# Substitutions in a nanobody against a bacterial DUF523 domain-containing protein

Target sequence: MQKILISSCLLGHPVRYDGAGKRLQHPILQRWFEQGRLVSLCPEIAGGLGVPRPAAEQQTGGRVITVTGDNVTESFESGARQALLVAQANHCQIAILKARSPSCGNEEVYDGTFSGHLIAGSGVTAKLLTQSGITVFNESQLPQAAQYLRELERLS

Starting nanobody sequence: DVQLVESGGGLVQAGGSLRLSCAASGFTFSKAILYWGRQAPGKGREWVSGIASDPSLTAYASSVKGRFTISRDNAKNTLYLQMNNLKPEDTALYYCAKYEVTPIGDYSYWGQGTQVTVSS

Folding the sequences together gives this model.
């Protein structure tokens, strides 16, 4: 049975930088939870960041800086390495990560100006997982993730 | 009851070596994902190294890669950290921890820690 790595904040855990969790009520996630497929981790907390914490965005050159000016790049990189270790230990080929996050965004991230402007790019964790052969979807792509899961299990 | 008891810390000169141990009980050790963290005075906790149930699957913080080696002995329920070429900046309280998946999120249980002090 294929296990799926998922950002803890998508399961309603209070791990977001502002201390809020967002519980998904999507039927696909509920089914996967009932099947025991879900493996959760918050890369930012795993990397040593607290809750609540200042908002952070990626900068040009790959640094991650908080709105208060602190360099948290090492924390984000450590969280990404832990996420990959957990995914590999559970043989995950799929990850569901939070859209637009500096750690987890798979298609877009904020541009580092703290202005709400989005650019194409990947968060620190999403990039490492993708480079390691794990297919990353965000919370708006659950049907696509479910189809991909069916293909993986049909071929195995 | 998850219990994690760290040992093997001490005072060592720069360039020296120490081996930390973490004796574990209260869970199926051979299936757990485990890691070492550390906390220097006046700083937050820093992840150091992790190891999966497959002991060949390991990861390291960039600050320790090449100097530290994580390992496990499933027969003894013990996690190890071999620390070589120690530097004063490695001075910290070192914790072992167990990765945990719960309905309320990913959570780590850690021990009390063992002090490592590296003198110049």
């Amino acid at each position: 049975m294929q296990k799926i790595l998922i950002s803890s904040c998508l399961l309603g855990h209070p791990v977001r930088y502002d201390g809020a969790g967002k519980r998904l009520q999507h039927p696909i996630l509920q089914r996967w939870f009932e099947q025991g497929r879900l493996v959760s981790l918050c890369p930012e907390i795993a990397g040593g960041l607290g809750v609540p914490r200042p908002a952070a965005e990626q900068q040009t050159g790959g640094r991650v800086i908080t709105v208060t000016g602190d360099n948290v790049t090492e924390s984000f990189e450590s969280g990404a390495r832990q996420a990959l270790l957990v995914a590999q230990a559970n043989h995950c080929q799929i990850a569901i990560l939070k859209a637009r996050s500096p750690s987890c965004g798979n298609e877009e991230v904020y541009d580092g100006t703290f202005s709400g402007h989005l650019i194409a790019g990947s968060g620190v964790t999403a990039k490492l997982l993708t480079q390691s052969g794990i297919t990353v979807f965000n919370e708006s792509q659950l049907p696509q993730a479910a189809q991909y899961l069916r293909e993986l299990e049909r071929l195995s | 009851d998850v219990q994690l008891v760290e040992s093997g810390g001490g005072l060592v000169q720069a360039g020296g070596s120490l081996r930390l141990s973490c004796a574990a009980s209260g869970f199926t050790f051979s299936k757990a994902i485990l890691y070492w963290g550390r906390q220097a005075p006046g700083k937050g906790r820093e992840w150091v190294s992790g190891i999966a149930s497959d002991p060949s699957l390991t990861a390291y913080a960039s600050s320790v890669k090449g100097r530290f080696t994580i390992s496990r002995d499933n027969a003894k329920n013990t996690l190890y950290l071999q620390m070589n070429n120690l530097k004063p900046e490695d001075t910290a309280l070192y914790y072992c921890a167990k990765y945990e998946v719960t309905p309320i999120g990913d959570y780590s249980y850690w021990g009390q820690g063992t002090q490592v002090t590296v003198s110049s």

The site on this DUF523 domain-containing protein combines a helical face, from E74 to N90, with a strand, L38 to L41. In the starting design, binder I33, W47 and L57 lie against the helical face, and binder S62 hydrogen-bonds to target E74. The binder's CDR3 loop reaches the strand and target S8 and H13. Numbering is sequential along each chain and follows no antibody scheme. All structures and binding effects are computed, not measured.

## 1. G50D and T58L

Together, G50D and T58L in the binder are expected to lower affinity sharply. Both original CDR2 residues only graze target L85, and the variant has no reliable modelled pose. A charged aspartate may fit poorly beside that leucine, although the two substitutions are not separated here.

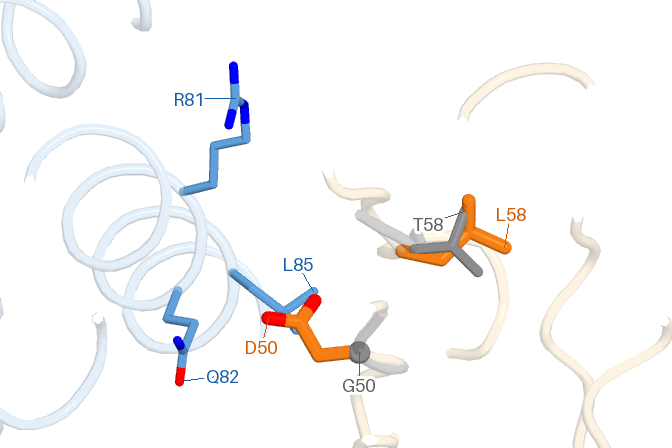
G50D and T58L, laid onto the earlier pose near target R81, Q82 and L85, with old side chains gray, new ones orange and target residues blue. Only one of the repeated predictions is pictured each time, with dashes for its possible hydrogen bonds; the text follows the consensus of the predictions, so the two can differ.

## 2. I51F

With I51F in place, the binder is predicted to fall far short of the running best. I51, in CDR2, makes only slight contact with target L85, and the variant cannot be placed with confidence. The bulkier aromatic ring may distort CDR2, but that slight contact alone does not explain the loss.

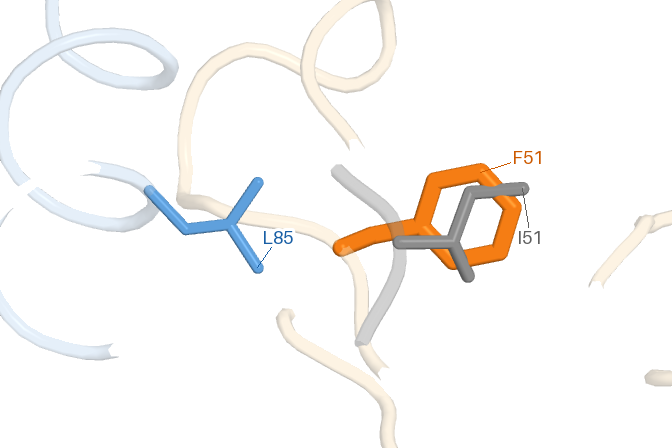
I51F, laid onto the earlier pose beside target L85.

## 3. Y99V

Built from the running best, the Y99V variant is the weaker predicted binder. Y99, in CDR3, hydrogen-bonds to the backbone of target S40 and rests against target L41 and V86. The variant's pose is uncertain. A short, branched valine plausibly lacks the reach to fill the space between strand and helix.

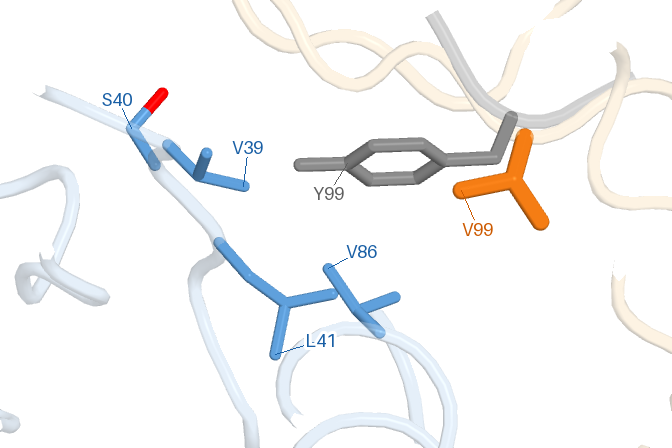
Y99V with target V39, S40, L41 and V86.

## 4. A52G and I104V

Against the running best, A52G with I104V gives much weaker computed binding. Binder A52 in CDR2 lightly touches target L85 and A89, while binder I104 in CDR3 brushes target H13 and P14. No dependable pose emerges afterward. Both substitutions remove nonpolar surface, and glycine may loosen CDR2, but neither can be singled out.

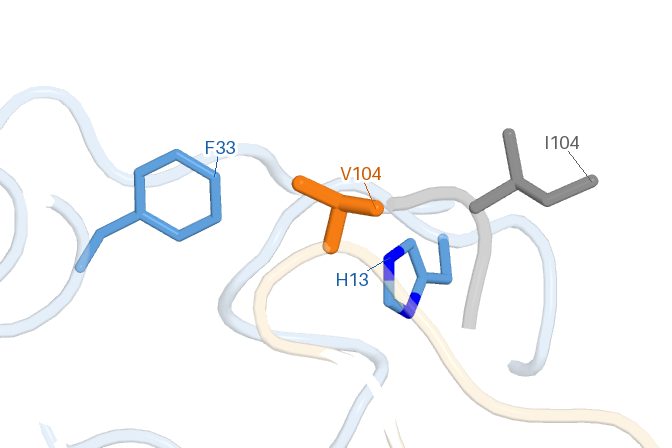
I104V, laid onto the earlier pose near target H13 and F33.

## 5. T58K and I104N

For T58K with I104N, the prediction is essentially no change from the running best. Binder K58 grazes target L85 as threonine does, and binder N104 keeps a faint contact with target P14 but not H13. These marginal positions seem able to accept polar side chains, at least together. The pair is not carried forward.

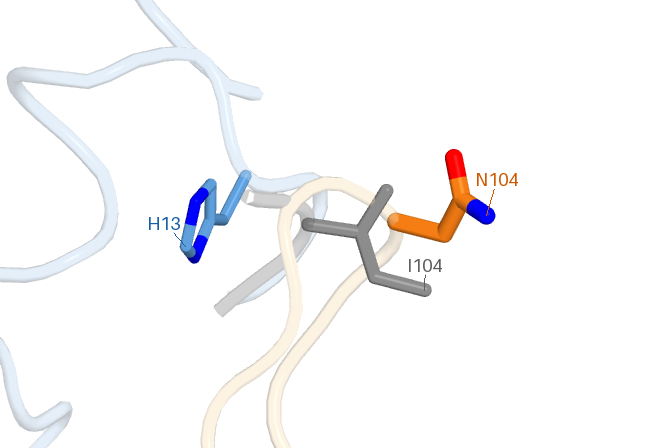
I104N beside target H13.

## 6. G50I

If G50I is introduced, binding is predicted to suffer. Binder G50 just reaches target L85, and the isoleucine variant has no well-defined pose. A nonpolar side chain should suit a neighboring leucine chemically, so the result suggests limited room at this CDR2 position, or a backbone that favors glycine.

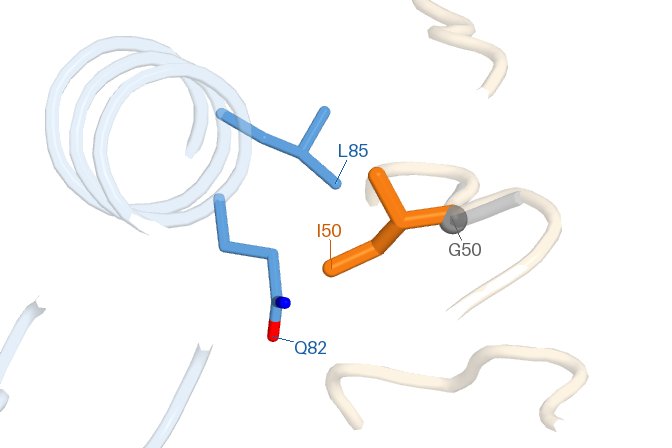
G50I, laid onto the earlier pose near target Q82 and L85.

## 7. I33Y and T102F

I33Y and T102F together are expected to reduce affinity greatly. Binder I33, in CDR1, sits against target V86 and A89, whereas binder T102, in CDR3, scarcely meets target H13. The variant cannot be positioned reliably. Tyrosine may be too large for the nonpolar patch that isoleucine covers, though the new phenylalanine could also contribute.

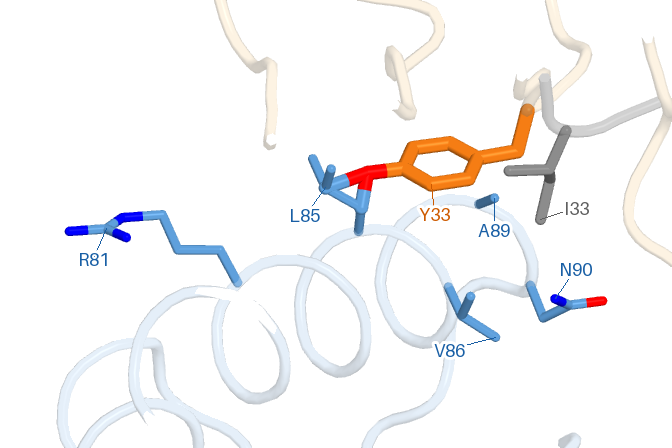
I33Y with target R81, L85, V86, A89 and N90.

## 8. Y99H

With Y99H in place, the binder is predicted to outbind the running best by a wide margin. Histidine retains the packing against target V86 but gives up tyrosine's contact with target L41 and its hydrogen bond to the target S40 backbone.

Lost contacts do not by themselves explain a gain. Given the poorer result with valine, one inference is that this CDR3 position suits a flat ring smaller than tyrosine's, which could reach the helix without crowding the strand. Y99H is carried forward as the running best.

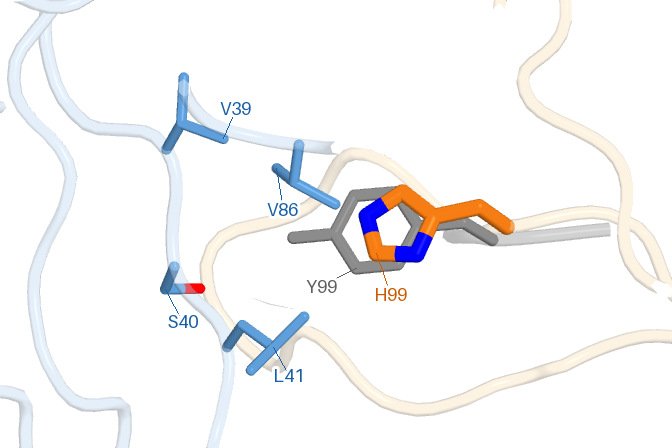
Y99H with target V39, S40, L41 and V86.

## 9. Y107H

The Y107H variant, built from the new running best, is predicted to bind more weakly. At this CDR3 position, both tyrosine and histidine only skim target A46 and Q82, so the contacts do not account for the difference. The larger ring may help support the binder's own loop.

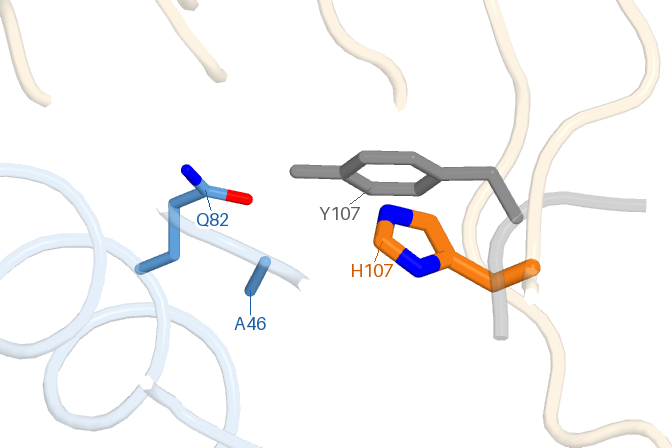
Y107H with target A46 and Q82.

## 10. I51M and T58Y

Compared with the running best, I51M with T58Y has weaker modelled binding. Both CDR2 positions keep their slight contact with target L85, and elsewhere binder V101 gains packing against target V39. The contacts leave the decline unexplained, but they show that an added contact need not mean a better design.

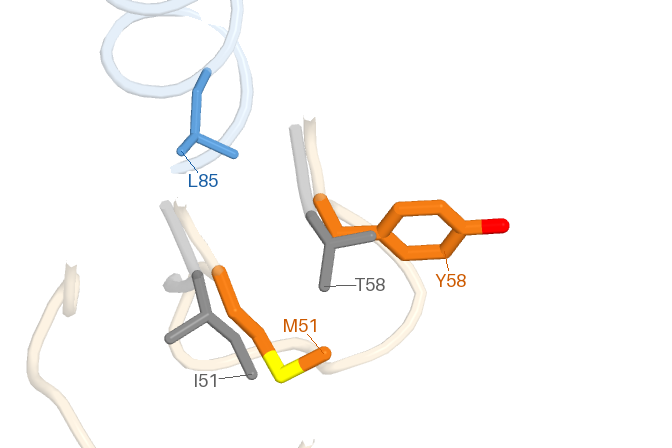
I51M and T58Y beside target L85.

## 11. Y107D

Y107D registers as a predicted regression from the running best. The binder's tyrosine lightly meets target A46 and Q82, while aspartate makes no consistent target contact. Together with Y107H, this suggests that a smaller, more polar side chain cannot replace the bulk of tyrosine here.

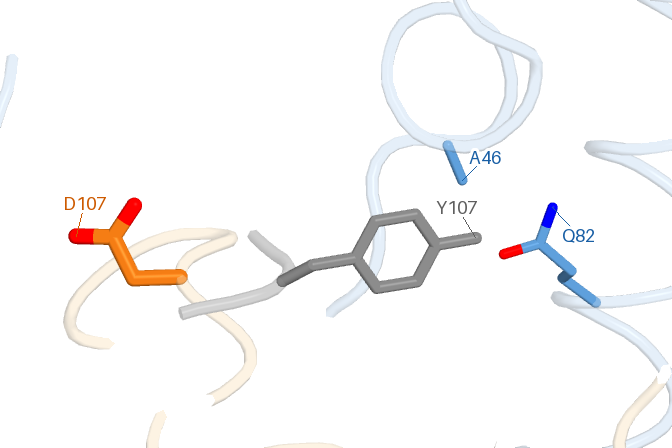
Y107D with target A46 and Q82.

## 12. G50S and Y107M

If G50S and Y107M are introduced, the computed verdict is severely impaired binding. Beforehand, binder G50 grazes target L85 and binder Y107 grazes target A46 and Q82; afterward, the pose is unresolved. Other single substitutions at each position also fare poorly, so added bulk at 50, loss of the ring at 107, or both may be responsible.

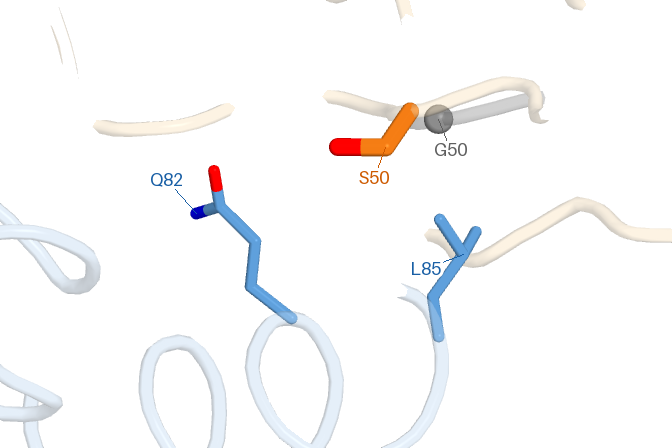
G50S with target Q82 and L85.

## 13. T58I and P103E

T58I and P103E together are expected to lower affinity. Binder position 58 still only brushes target L85. In CDR3, E103 keeps proline's packing against target F33 and adds target Y17, while binder V101 gains contact with target V39. Losing proline's rigidity or placing a charge beside aromatic rings may offset these additions, but T58I could equally be the cause.

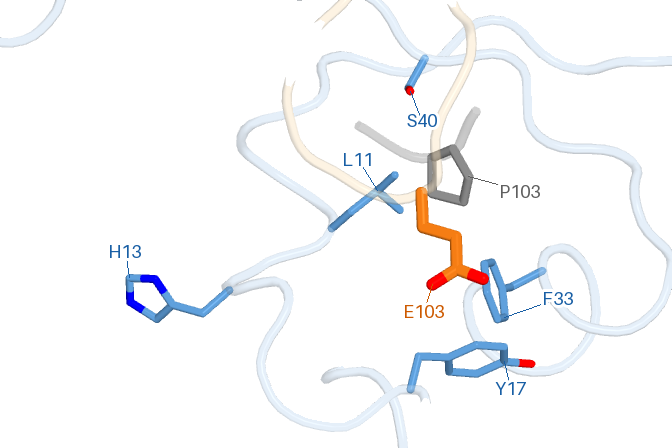
P103E with target L11, H13, Y17, F33 and S40.

## 14. Y35M and D106S

With Y35M and D106S in place, the binder is predicted to outperform the running best. In CDR1, Y35 lightly touches target Q82, L85 and V86, whereas M35 grazes only Q82. In CDR3, D106 has a faint contact with target I45, whereas S106 skims target S40 and L41.

The larger changes lie elsewhere. Binder V101 now packs against target V39 and V86, binder H99 loses its packing on V86, and binder T102 forms a backbone-to-backbone hydrogen bond with target S40. Less bulk and charge may let CDR3 settle along the strand, though neither substitution can be credited alone. Both join Y99H in the running best.

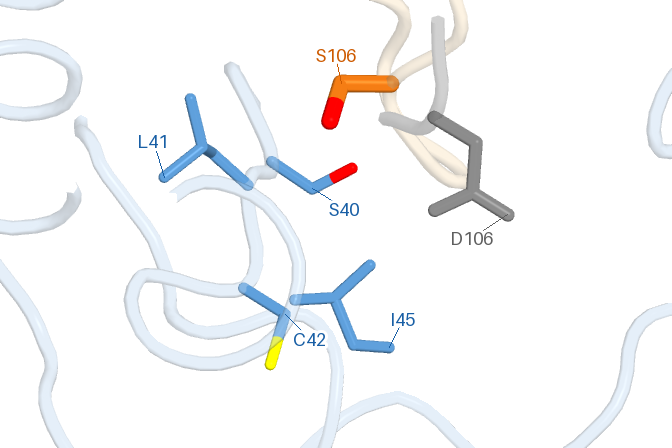
D106S with target S40, L41, C42 and I45.

## 15. P103D

Built from this running best, the P103D variant is predicted to be neither clearly stronger nor weaker. Proline's packing against target F33 and L38 gives way to a hydrogen bond from the binder's backbone to target S8, and the pose shifts.

Binder M35, L57 and H99 gain packing against target L85, A89 and V86, respectively. Meanwhile, binder V101 loses target V86, and binder T102 loses its hydrogen bonding to target S40. The gains and losses seem to balance, and P103 is retained.

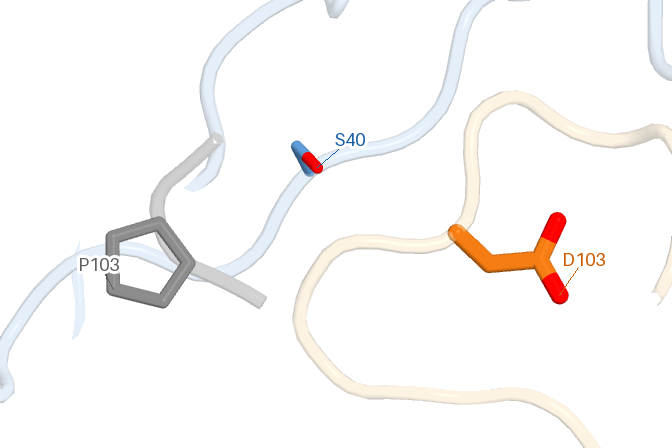
P103D near target S40, with the old binder laid onto the new pose.

## 16. A59V

Relative to the running best, A59V gives weaker predicted binding. In CDR2, alanine rests against target L85, and valine reaches target R81 as well. Binder I33 also gains contact with L85, but binder P103 loses target L38. Extra bulk against the helix may pull CDR3 away from its preferred fit on the strand.

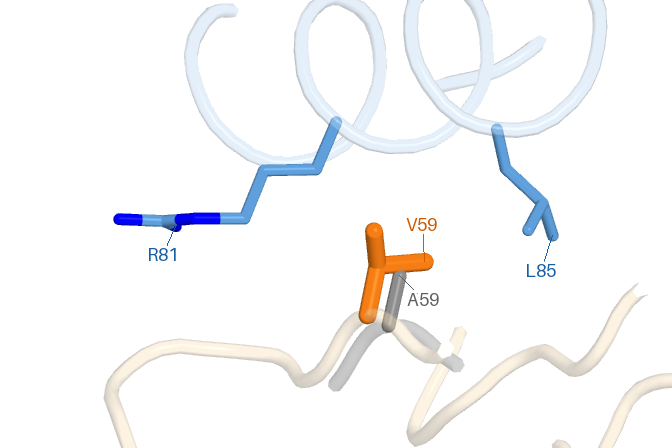
A59V with target R81 and L85.

## 17. T58S

For T58S, computed binding is about level with the running best. Serine keeps threonine's hydroxyl and its slight contact with target L85. Packing is lost between binder A59 and target L85, and between binder P103 and target L38, without evident cost. The latter loss is therefore unlikely to explain the A59V result alone. T58S is not adopted.

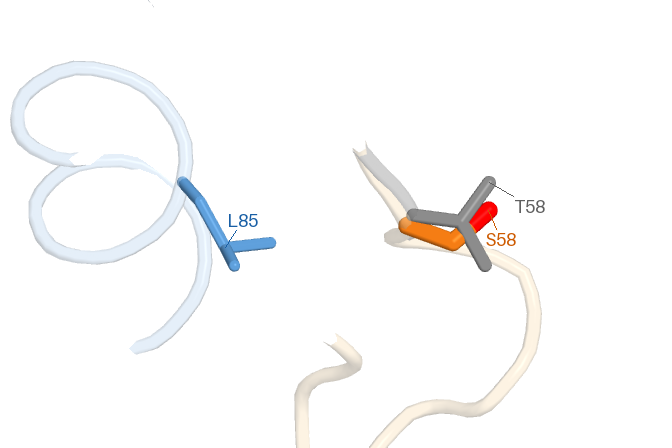
T58S beside target L85.

## The final design and what the target favors

The best design overall carries Y35M, Y99H and D106S. It is predicted to bind far better than the start, and its modelled interface is moderately confident.

Final nanobody sequence: DVQLVESGGGLVQAGGSLRLSCAASGFTFSKAILMWGRQAPGKGREWVSGIASDPSLTAYASSVKGRFTISRDNAKNTLYLQMNNLKPEDTALYYCAKHEVTPIGSYSYWGQGTQVTVSS

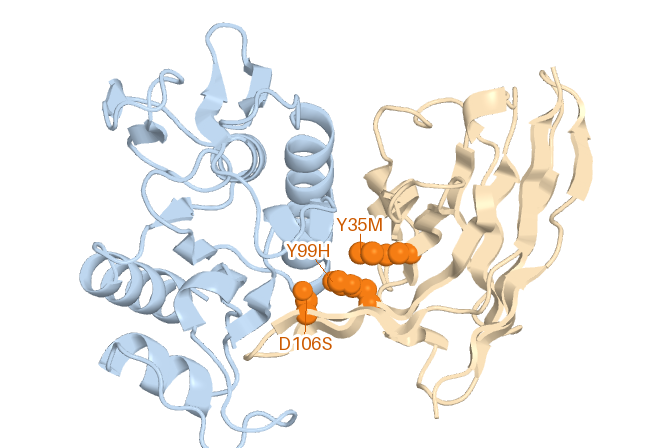
The final complex, with the target pale blue, the binder pale orange and the side chains that differ from the start as orange spheres.

On the helical face, the predictions favor a closely fitted, mostly nonpolar binder surface. The broad ring of framework W47 covers target S78, R81 and Q82. Aliphatic binder I33 meets target V86 and A89, and binder L57 meets target Q88. The small binder residues A52 and A59 fit against target A89 and L85, respectively, while polar binder S62 hydrogen-bonds to target E74.

At the strand, they favor a CDR3 that combines backbone hydrogen bonds with nonpolar packing. The backbones of binder T102 and G105 bond to target S40, and binder V101 bridges target V39 and V86. Binder P103 and I104 cover target F33, with P103 also reaching target L38. This arrangement accompanies histidine at binder position 99 and the pairing of methionine at 35 with serine at 106.

In the binder, the predictions also favor keeping glycine at 50, isoleucine at 51 and tyrosine at 107, despite their slight target contacts. They disfavor valine at 59 or 99, aromatic residues at 33 and 102 together, and trimming 52 and 104 together. Serine at 58 and aspartate at 103 are tolerated without benefit. Overall, predicted binding seems to depend more on fitting helix and strand at once than on adding contacts.